Tuning a nanobody against a DUF2442 protein

The target is a DUF2442 domain-containing protein from Cytophagales, and the binder is a 126-residue nanobody. All structures and binding outcomes here are computational estimates, and none has been measured.

Target sequence: MHAIIDIIHIEPFKLTLKFESGEIRNVDLQKKLIEWGENPKSKFADLKEPKNFLKVKIDPEFQSLVWDNGIDLCPDFLFELGI

Starting nanobody: EVQLLESGGGLVQAGDSLRLSCAASGRTSFIAFMGWFRQAPGKEREFVAAIRWSSGSTYYADSVKGRFTISRDNAKNTVYLQMNSLKPEDTAIYYCAALFGMSRSRIFQEEYYNYWGQGTQVTVSS

Predicted complex (target, then binder):
Amino acid sequence: MHAIIDIIHIEPFKLTLKFESGEIRNVDLQKKLIEWGENPKSKFADLKEPKNFLKVKIDPEFQSLVWDNGIDLCPDFLFELGI
Amino acid sequence: EVQLLESGGGLVQAGDSLRLSCAASGRTSFIAFMGWFRQAPGKEREFVAAIRWSSGSTYYADSVKGRFTISRDNAKNTVYLQMNSLKPEDTAIYYCAALFGMSRSRIFQEEYYNYWGQGTQVTVSS
């Protein structure tokens, strides 16, 4: 499991994340937000608004990312997607 | 990306049983929950059941508790919905869905699910 310990940088729709291993990865979520946000009822569609995407934090329970609208994402997924 | 394929739907009479299957393929290792939703004609899609993949913990809508059982086969990346004592009001298209989010508080609302199947029709005649 790749726990997230710091969000180093945020911009729409990219994140620079530090993992507990010390590894730093750059994650681009734009394509996933388009894919998951195709359903207009989807809460992922809300994250395509830059101001909403920027309101992200580390969830201390899961060491994952959580947004204000309730979307959370598994840290192992973010690690795998990242470079 | 995850592909979900439902099967097992059909036409049955009230009181009968059906078993739905949903096979997941692709990047399935990130699925935290699998869920079933249903949509009756003219109605909004509603939650039926969900299972946490890691623990097997199950969750049900009140309308199906005691009649429906969700289960999983980890080796096949497949989730099942056993539907017993079917009623005409169970008539709907049943959709399988995958949730990558970790919190169980999101399982009841379709808006949080990442991937969806095409659906399978269940029709229960009186």

Numbering runs sequentially along each chain, without an antibody scheme. The nanobody sits mainly on its CDR3 loop, whose residues 100 to 115 reach from the target's helical W36 and F77 across to F62 and the strand carrying G70, I71 and D72. CDR1 meets the helix bearing D76, F77 and E80. Each trial edits nanobody residues in the working design, the best so far, and the residues they touch belong to the target.

Trial 1. What do F30L and F100L do? F30 rests on D76, F77 and E80, and F100 on W36 and F77. Result: The pair is predicted to diminish binding. Both leucines keep those partners, but probably cover the aromatic surface less fully than rings do.

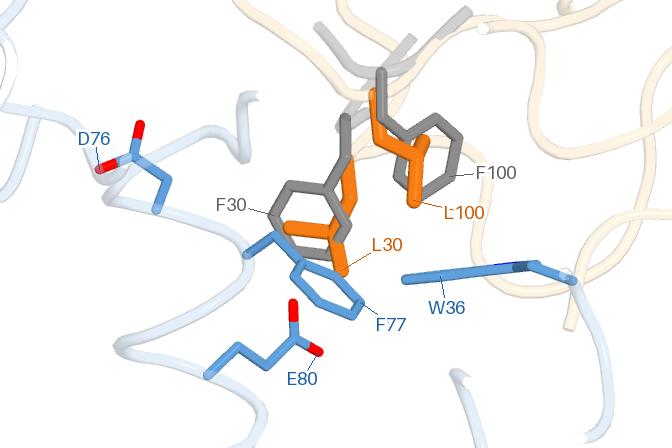
F30L and F100L near target W36, D76, F77 and E80, with old side chains gray, new ones orange and target residues blue. Here and below, any dashes link polar atoms that lie close in one sampled model; only those that persist from model to model count as bonds in the text.

Trial 2. How about Y112Q and Y115F? Y112 lies against K43, G70 and I71 and hydrogen-bonds to N69's backbone, while Y115 stacks against and hydrogen-bonds to E35 and W36. Result: Predicted binding diminishes sharply. Neither new residue can be placed reliably, so losing one ring and the other's hydroxyl is only a tentative explanation.

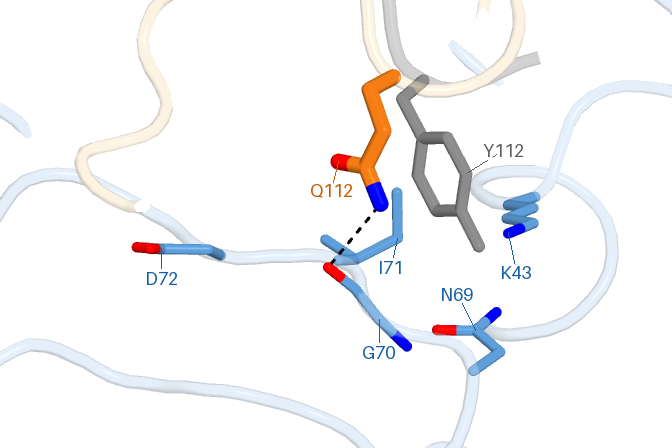
Y112Q beside target K43 and N69 through D72.

Trial 3. What follows from R27H and F30D? In CDR1, R27 forms a salt bridge with E80, and F30 covers D76, F77 and E80. Result: Binding is predicted to diminish greatly. H27 makes no lasting contact and D30 touches only F77. Removing a positive charge and adding a negative one likely clashes with this acidic helix.

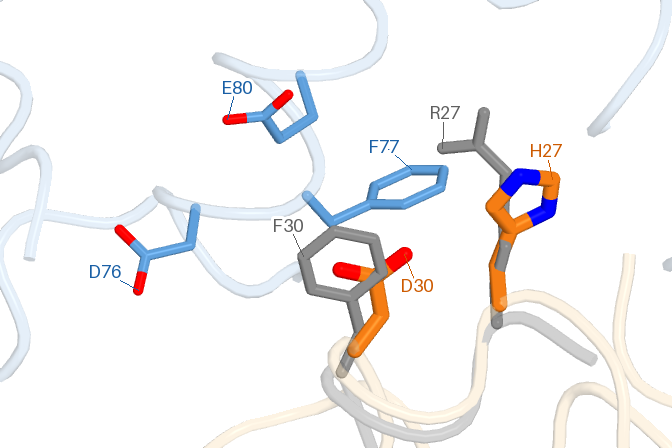
R27H and F30D by target D76, F77 and E80.

Trial 4. And M102R with N114Q? M102 touches F62 and C74 and bonds to D72 through its backbone, while N114 sits against W36 and F44. Result: The edits diminish predicted binding. Q114 keeps its neighbors. R102 pairs with D76 but leaves C74, and S103 loses its backbone bond to D72, perhaps outweighing the new salt bridge.

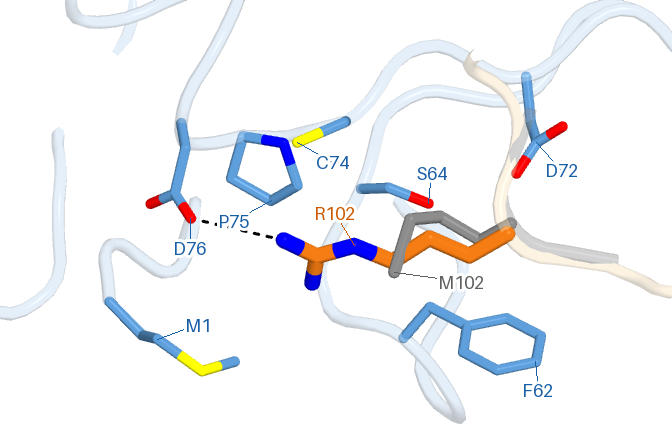
M102R among target F62, D72, C74 and D76.

Trial 5. What about G101R and Y115K? G101 only grazes D72, and Y115 engages E35 and W36. Result: The model has binding greatly diminished. Both new side chains merely brush the target, and F100 leaves F77. Lysine probably cannot replace a ring against tryptophan, even with a glutamate nearby.

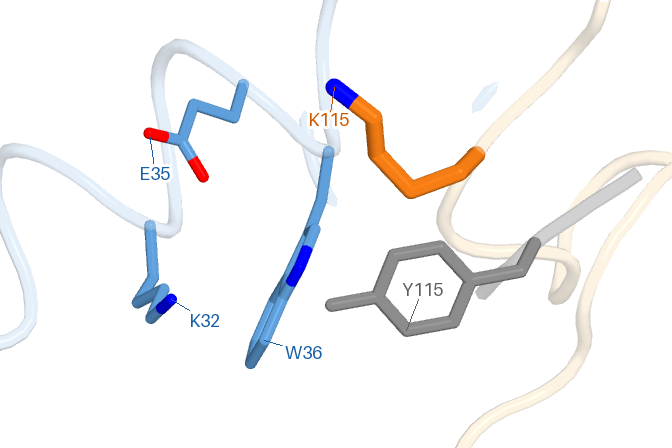
Y115K near target K32, E35 and W36.

Trial 6. How do E111G and Y112F fare? E111 touches S42 and K43, with a backbone-to-backbone bond to K43. Y112 covers K43, G70 and I71 and bonds to N69. Result: The pair is predicted to boost binding and joins the working design. The backbone bond and ring packing survive, suggesting that the glutamate side chain and hydroxyl are dispensable. The contacts don't explain the gain itself.

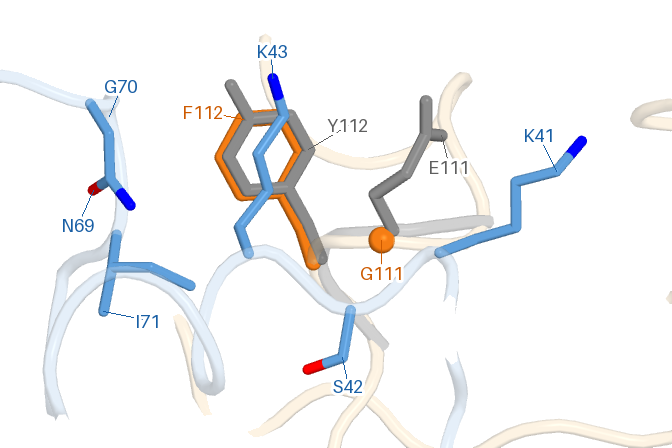
E111G and Y112F along target S42, K43, N69, G70 and I71.

Trial 7. What comes of F100S and G111K? F100 spans W36 and F77, and G111 bonds to K43's backbone. Result: Expected binding diminishes. K111 keeps that bond and leans on K43, but S100 loses touch with the target and M102 shifts off F62 and C74. The missing hydrophobic ring is a likely cause.

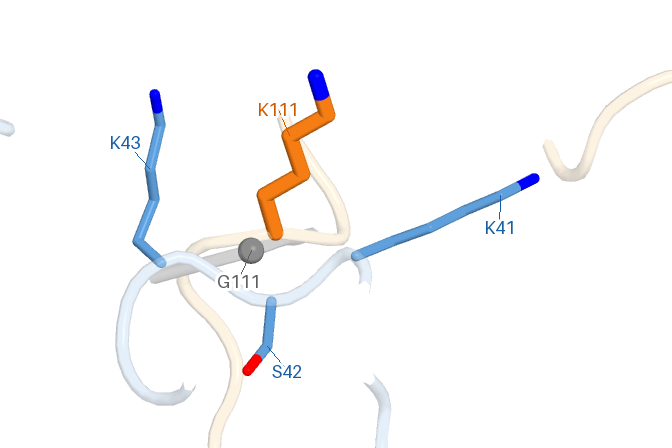
G111K beside target K41, S42 and K43.

Trial 8. What if M102R comes with N114H? M102 now lies on F62, C74 and P75 with its backbone bonded to D72, and N114 meets W36 and F44. Result: The prediction is for much diminished binding. H114 keeps its partners and R102 reaches D76, but positions 102 and 103 both lose backbone bonds to D72, and F100 leaves W36. The loop may be seated less well.

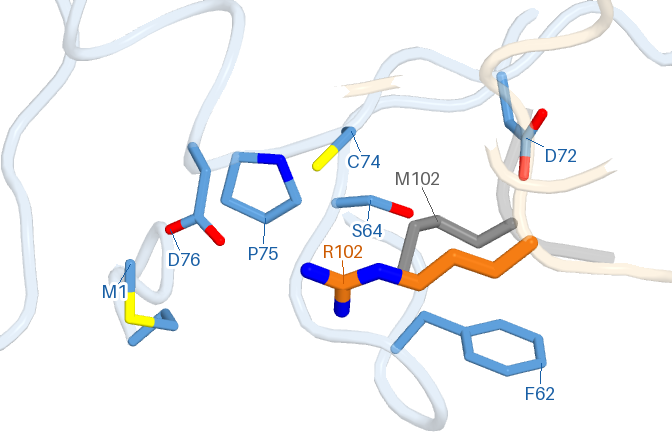
M102R near target F62, D72, C74, P75 and D76.

Trial 9. How about M102W and R106S? M102 covers F62, C74 and P75, while R106 rests on G70 and bonds to its backbone. Result: Predicted binding is essentially unchanged, and the working design stays. W102 spreads over M1 and D72 through P75, and R104 pairs with D59 and E61, but S106 lets go. Gains and losses may cancel.

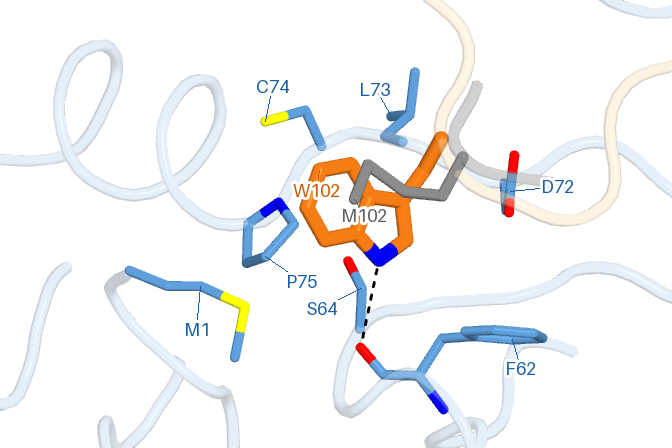
M102W against target M1, F62 and D72 through P75.

Trial 10. What do A32H and S103R bring? A32, in CDR1, has no consistent contact, and S103 touches F62 and bonds to D72 through its backbone. Result: Together they boost predicted binding, and both are kept. H32 reaches C74, while R103 stays on F62 and forms salt bridges with D59 and E61. Matching those acids plausibly helps, though neither edit is tested alone.

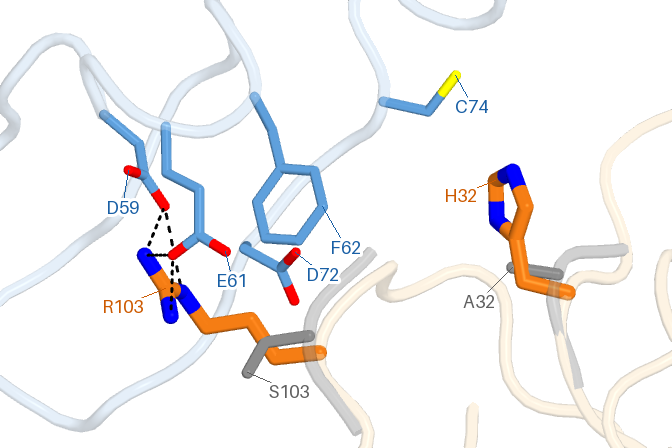
A32H and S103R with target D59, E61, F62 and C74.

Trial 11. And M102Y with Y113M? M102 touches F62 and C74 and bonds to D72, while Y113 hardly reaches F44. Result: Binding is expected to diminish. M113 stays peripheral, and Y102 keeps the packing but drops the backbone bond. The cause is unclear from the contacts, especially as R103 gains a salt bridge to D72.

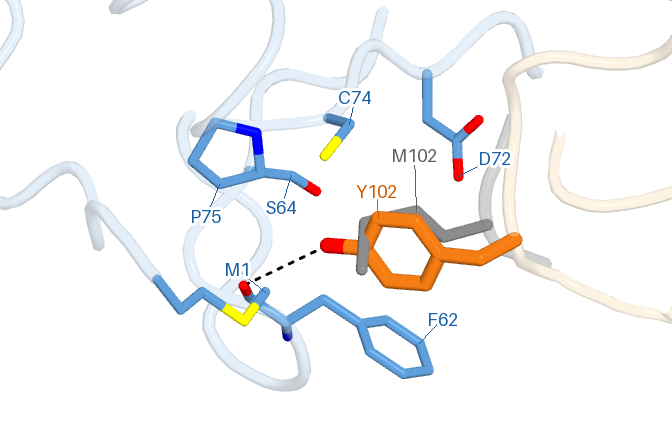
Y102 replacing methionine near target F62, D72 and C74.

Trial 12. What happens with R106Q and F112G? R106 holds G70, and F112 lies across K43, G70 and I71. Result: These edits are predicted to diminish binding. Q106 preserves the G70 contacts and adds a bond to K43, but G112 only skims F44 and I71. Vacating the ring's space is the likelier cost.

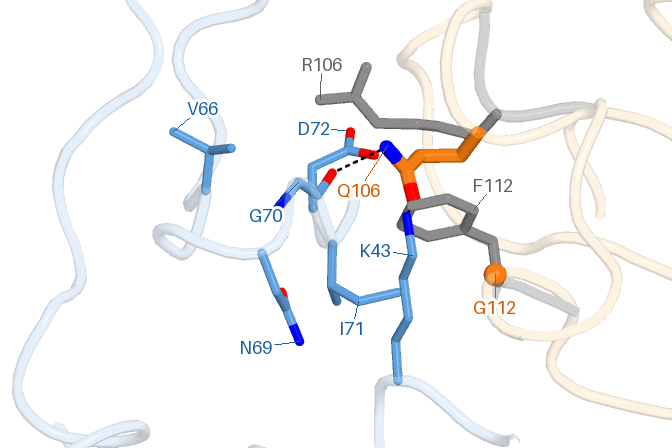
R106Q and F112G near target K43, G70 and I71.

Trial 13. How do G101S and M102R fare together? G101 just brushes D72, while M102 touches F62 and C74 and bonds to D72. Result: The model predicts a boost in binding, so both carry forward. S101 hydrogen-bonds to D72, and R103 and R106 form salt bridges with it, though R103 releases E61 and H32 leaves C74. R102 retains F62 and C74 and bonds to F62's backbone. Since M102R accompanied losses earlier, its value probably depends on its neighbors.

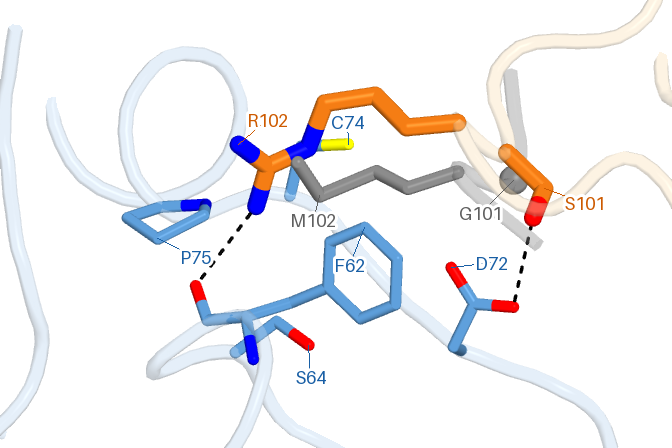
G101S and M102R by target F62, D72 and C74.

Trial 14. What about E110L and F112D? E110 bonds to N39 and rests on K41, while F112 covers K43, G70 and I71. Result: Modelled binding diminishes steeply. L110 loses the N39 bond, and D112 pairs with K43 but leaves G70. An exposed salt bridge seems poor compensation for the ring and the hydrogen bond.

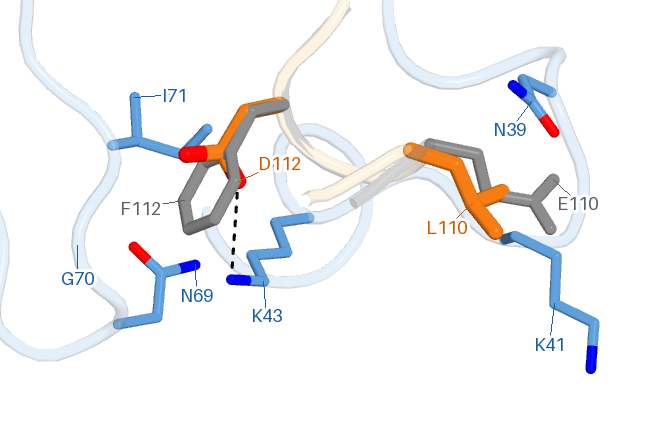
E110L and F112D near target N39, K41, K43, G70 and I71.

Trial 15. What do R102W and G111W do? R102 touches F62 and C74 and bonds to F62's backbone, while G111 bonds to K43's backbone. Result: Diminished binding is predicted. W111 keeps its bond and adds packing on S42 and K43, but W102 retains only packing on F62. Those lost contacts may be responsible, as tryptophan at 102 fitted more broadly in trial 9.

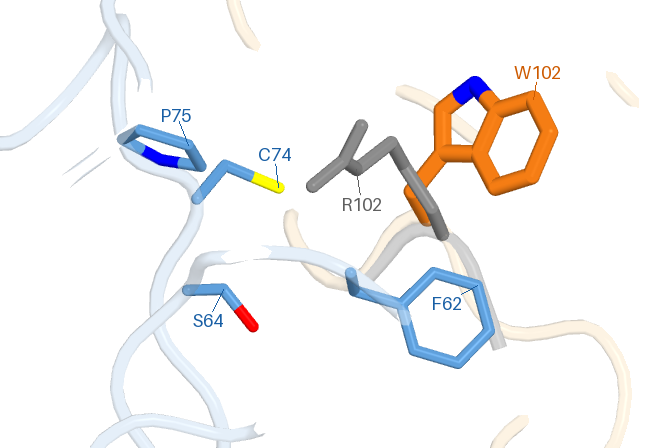
R102W beside target F62, S64, C74 and P75.

Trial 16. How about R103Y and N114L? R103 pairs with D59 and D72 and lies on F62, while N114 touches W36 and F44. Result: The pair diminishes computed binding. L114 keeps its partners and Y103 hydrogen-bonds to D59, but both salt bridges vanish and R102 loosens. This acidic patch likely prefers a positive charge.

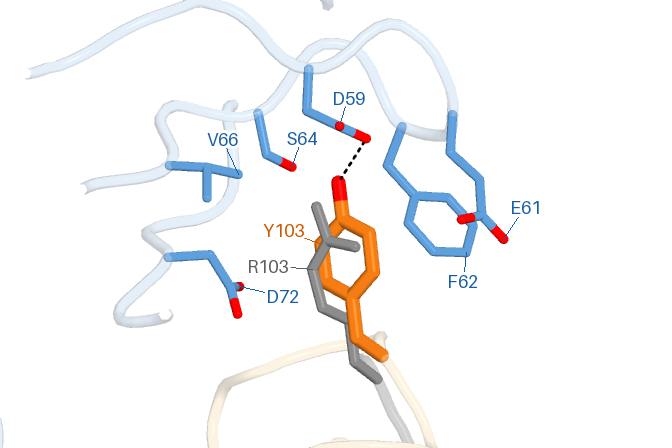
R103Y among target D59, E61, F62 and D72.

Trial 17. And F30Y with N114D? F30 covers D76, F77 and E80, and N114 nestles against W36 and F44. Result: Binding is predicted to diminish substantially. Y30 leaves D76, while D114 keeps its neighbors. A charge against two aromatic rings may be costly, as may the added hydroxyl at 30.

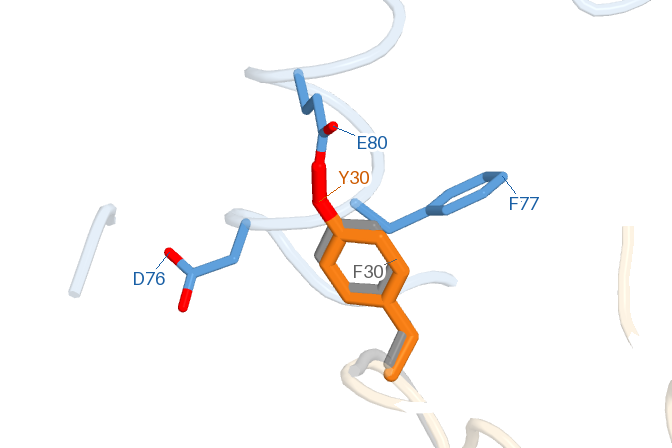
F30Y at target D76, F77 and E80.

Trial 18. What follows from S101A and Y115A? S101 hydrogen-bonds to D72, and Y115 grips E35 and W36. Result: Predicted binding is heavily diminished. A101 scarcely meets D72, A115 detaches, and R106 loses its D72 salt bridge. Alanine offers neither hydroxyl nor ring, which probably loosens both patches.

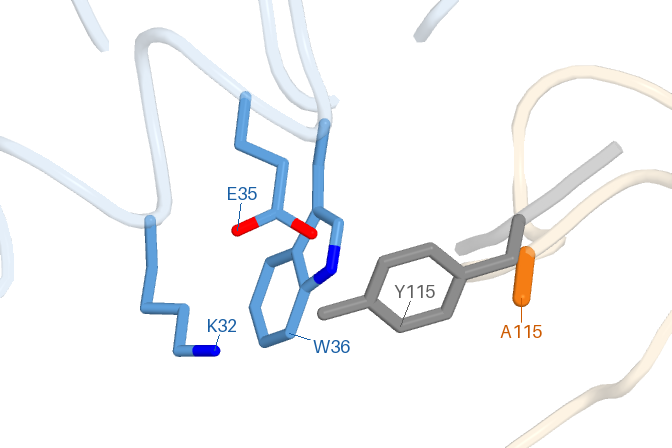
Y115A by target K32, E35 and W36.

Trial 19. What do F30Y and G111H do together? F30 rests on D76, F77 and E80, and G111 bonds to K43's backbone. Result: The model expects binding to diminish sharply. H111 keeps that bond and touches K43, but E110 comes off K41 and Y30 again leaves D76. Two large losses with F30Y cast suspicion on its hydroxyl without isolating it.

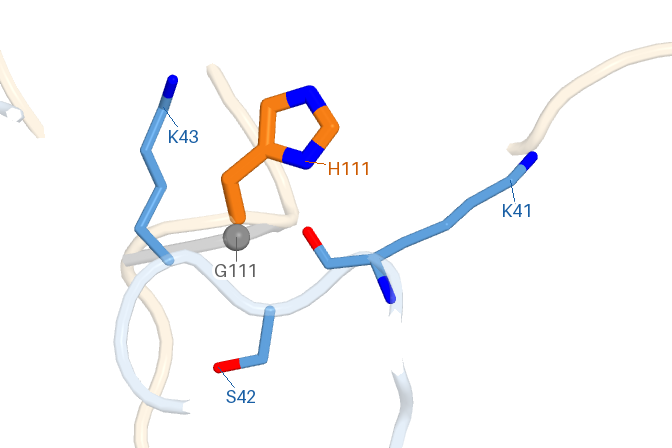
G111H next to target K41, S42 and K43.

The best design is the one from trial 13, carrying A32H, G101S, M102R, S103R, E111G and Y112F. Its interface is confidently modelled, and it is predicted to bind far better than the start.

Final nanobody: EVQLLESGGGLVQAGDSLRLSCAASGRTSFIHFMGWFRQAPGKEREFVAAIRWSSGSTYYADSVKGRFTISRDNAKNTVYLQMNSLKPEDTAIYYCAALFSRRRSRIFQEGFYNYWGQGTQVTVSS

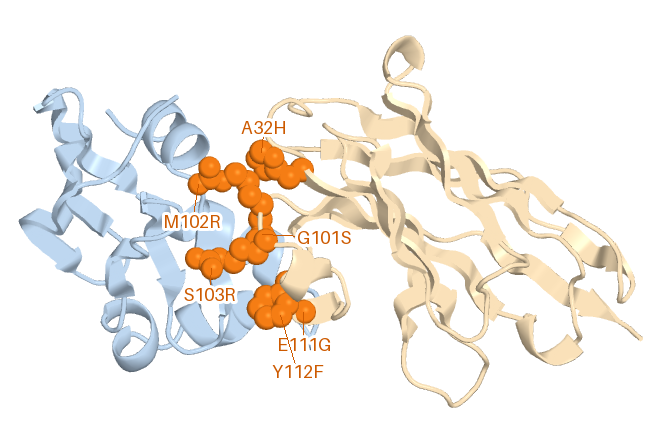
The final complex, with the target pale blue, the nanobody pale orange and changed side chains as orange spheres.

So what does this target want? Edits came in pairs, so preferences at single positions remain inferences. The predictions favor aromatic anchors on the nanobody: F30 on the target's F77 helix, F100 between W36 and F77, F112 over K43, G70 and I71, and Y115 on E35 and W36. Around the target's acidic D59 and D72, they favor a small hydrogen-bond donor at nanobody position 101 and arginines at 103 and 106, with arginine at 102 suiting that setting. Position 111 appears to need only its backbone, while E110 and the small, neutral N114 look worth keeping.

The predictions argue against shrinking the aromatic anchors, placing acids at 30, 112 or 114, or adding bulk at 111. They also give little reason to trade close packing or backbone hydrogen bonds for a lone salt bridge.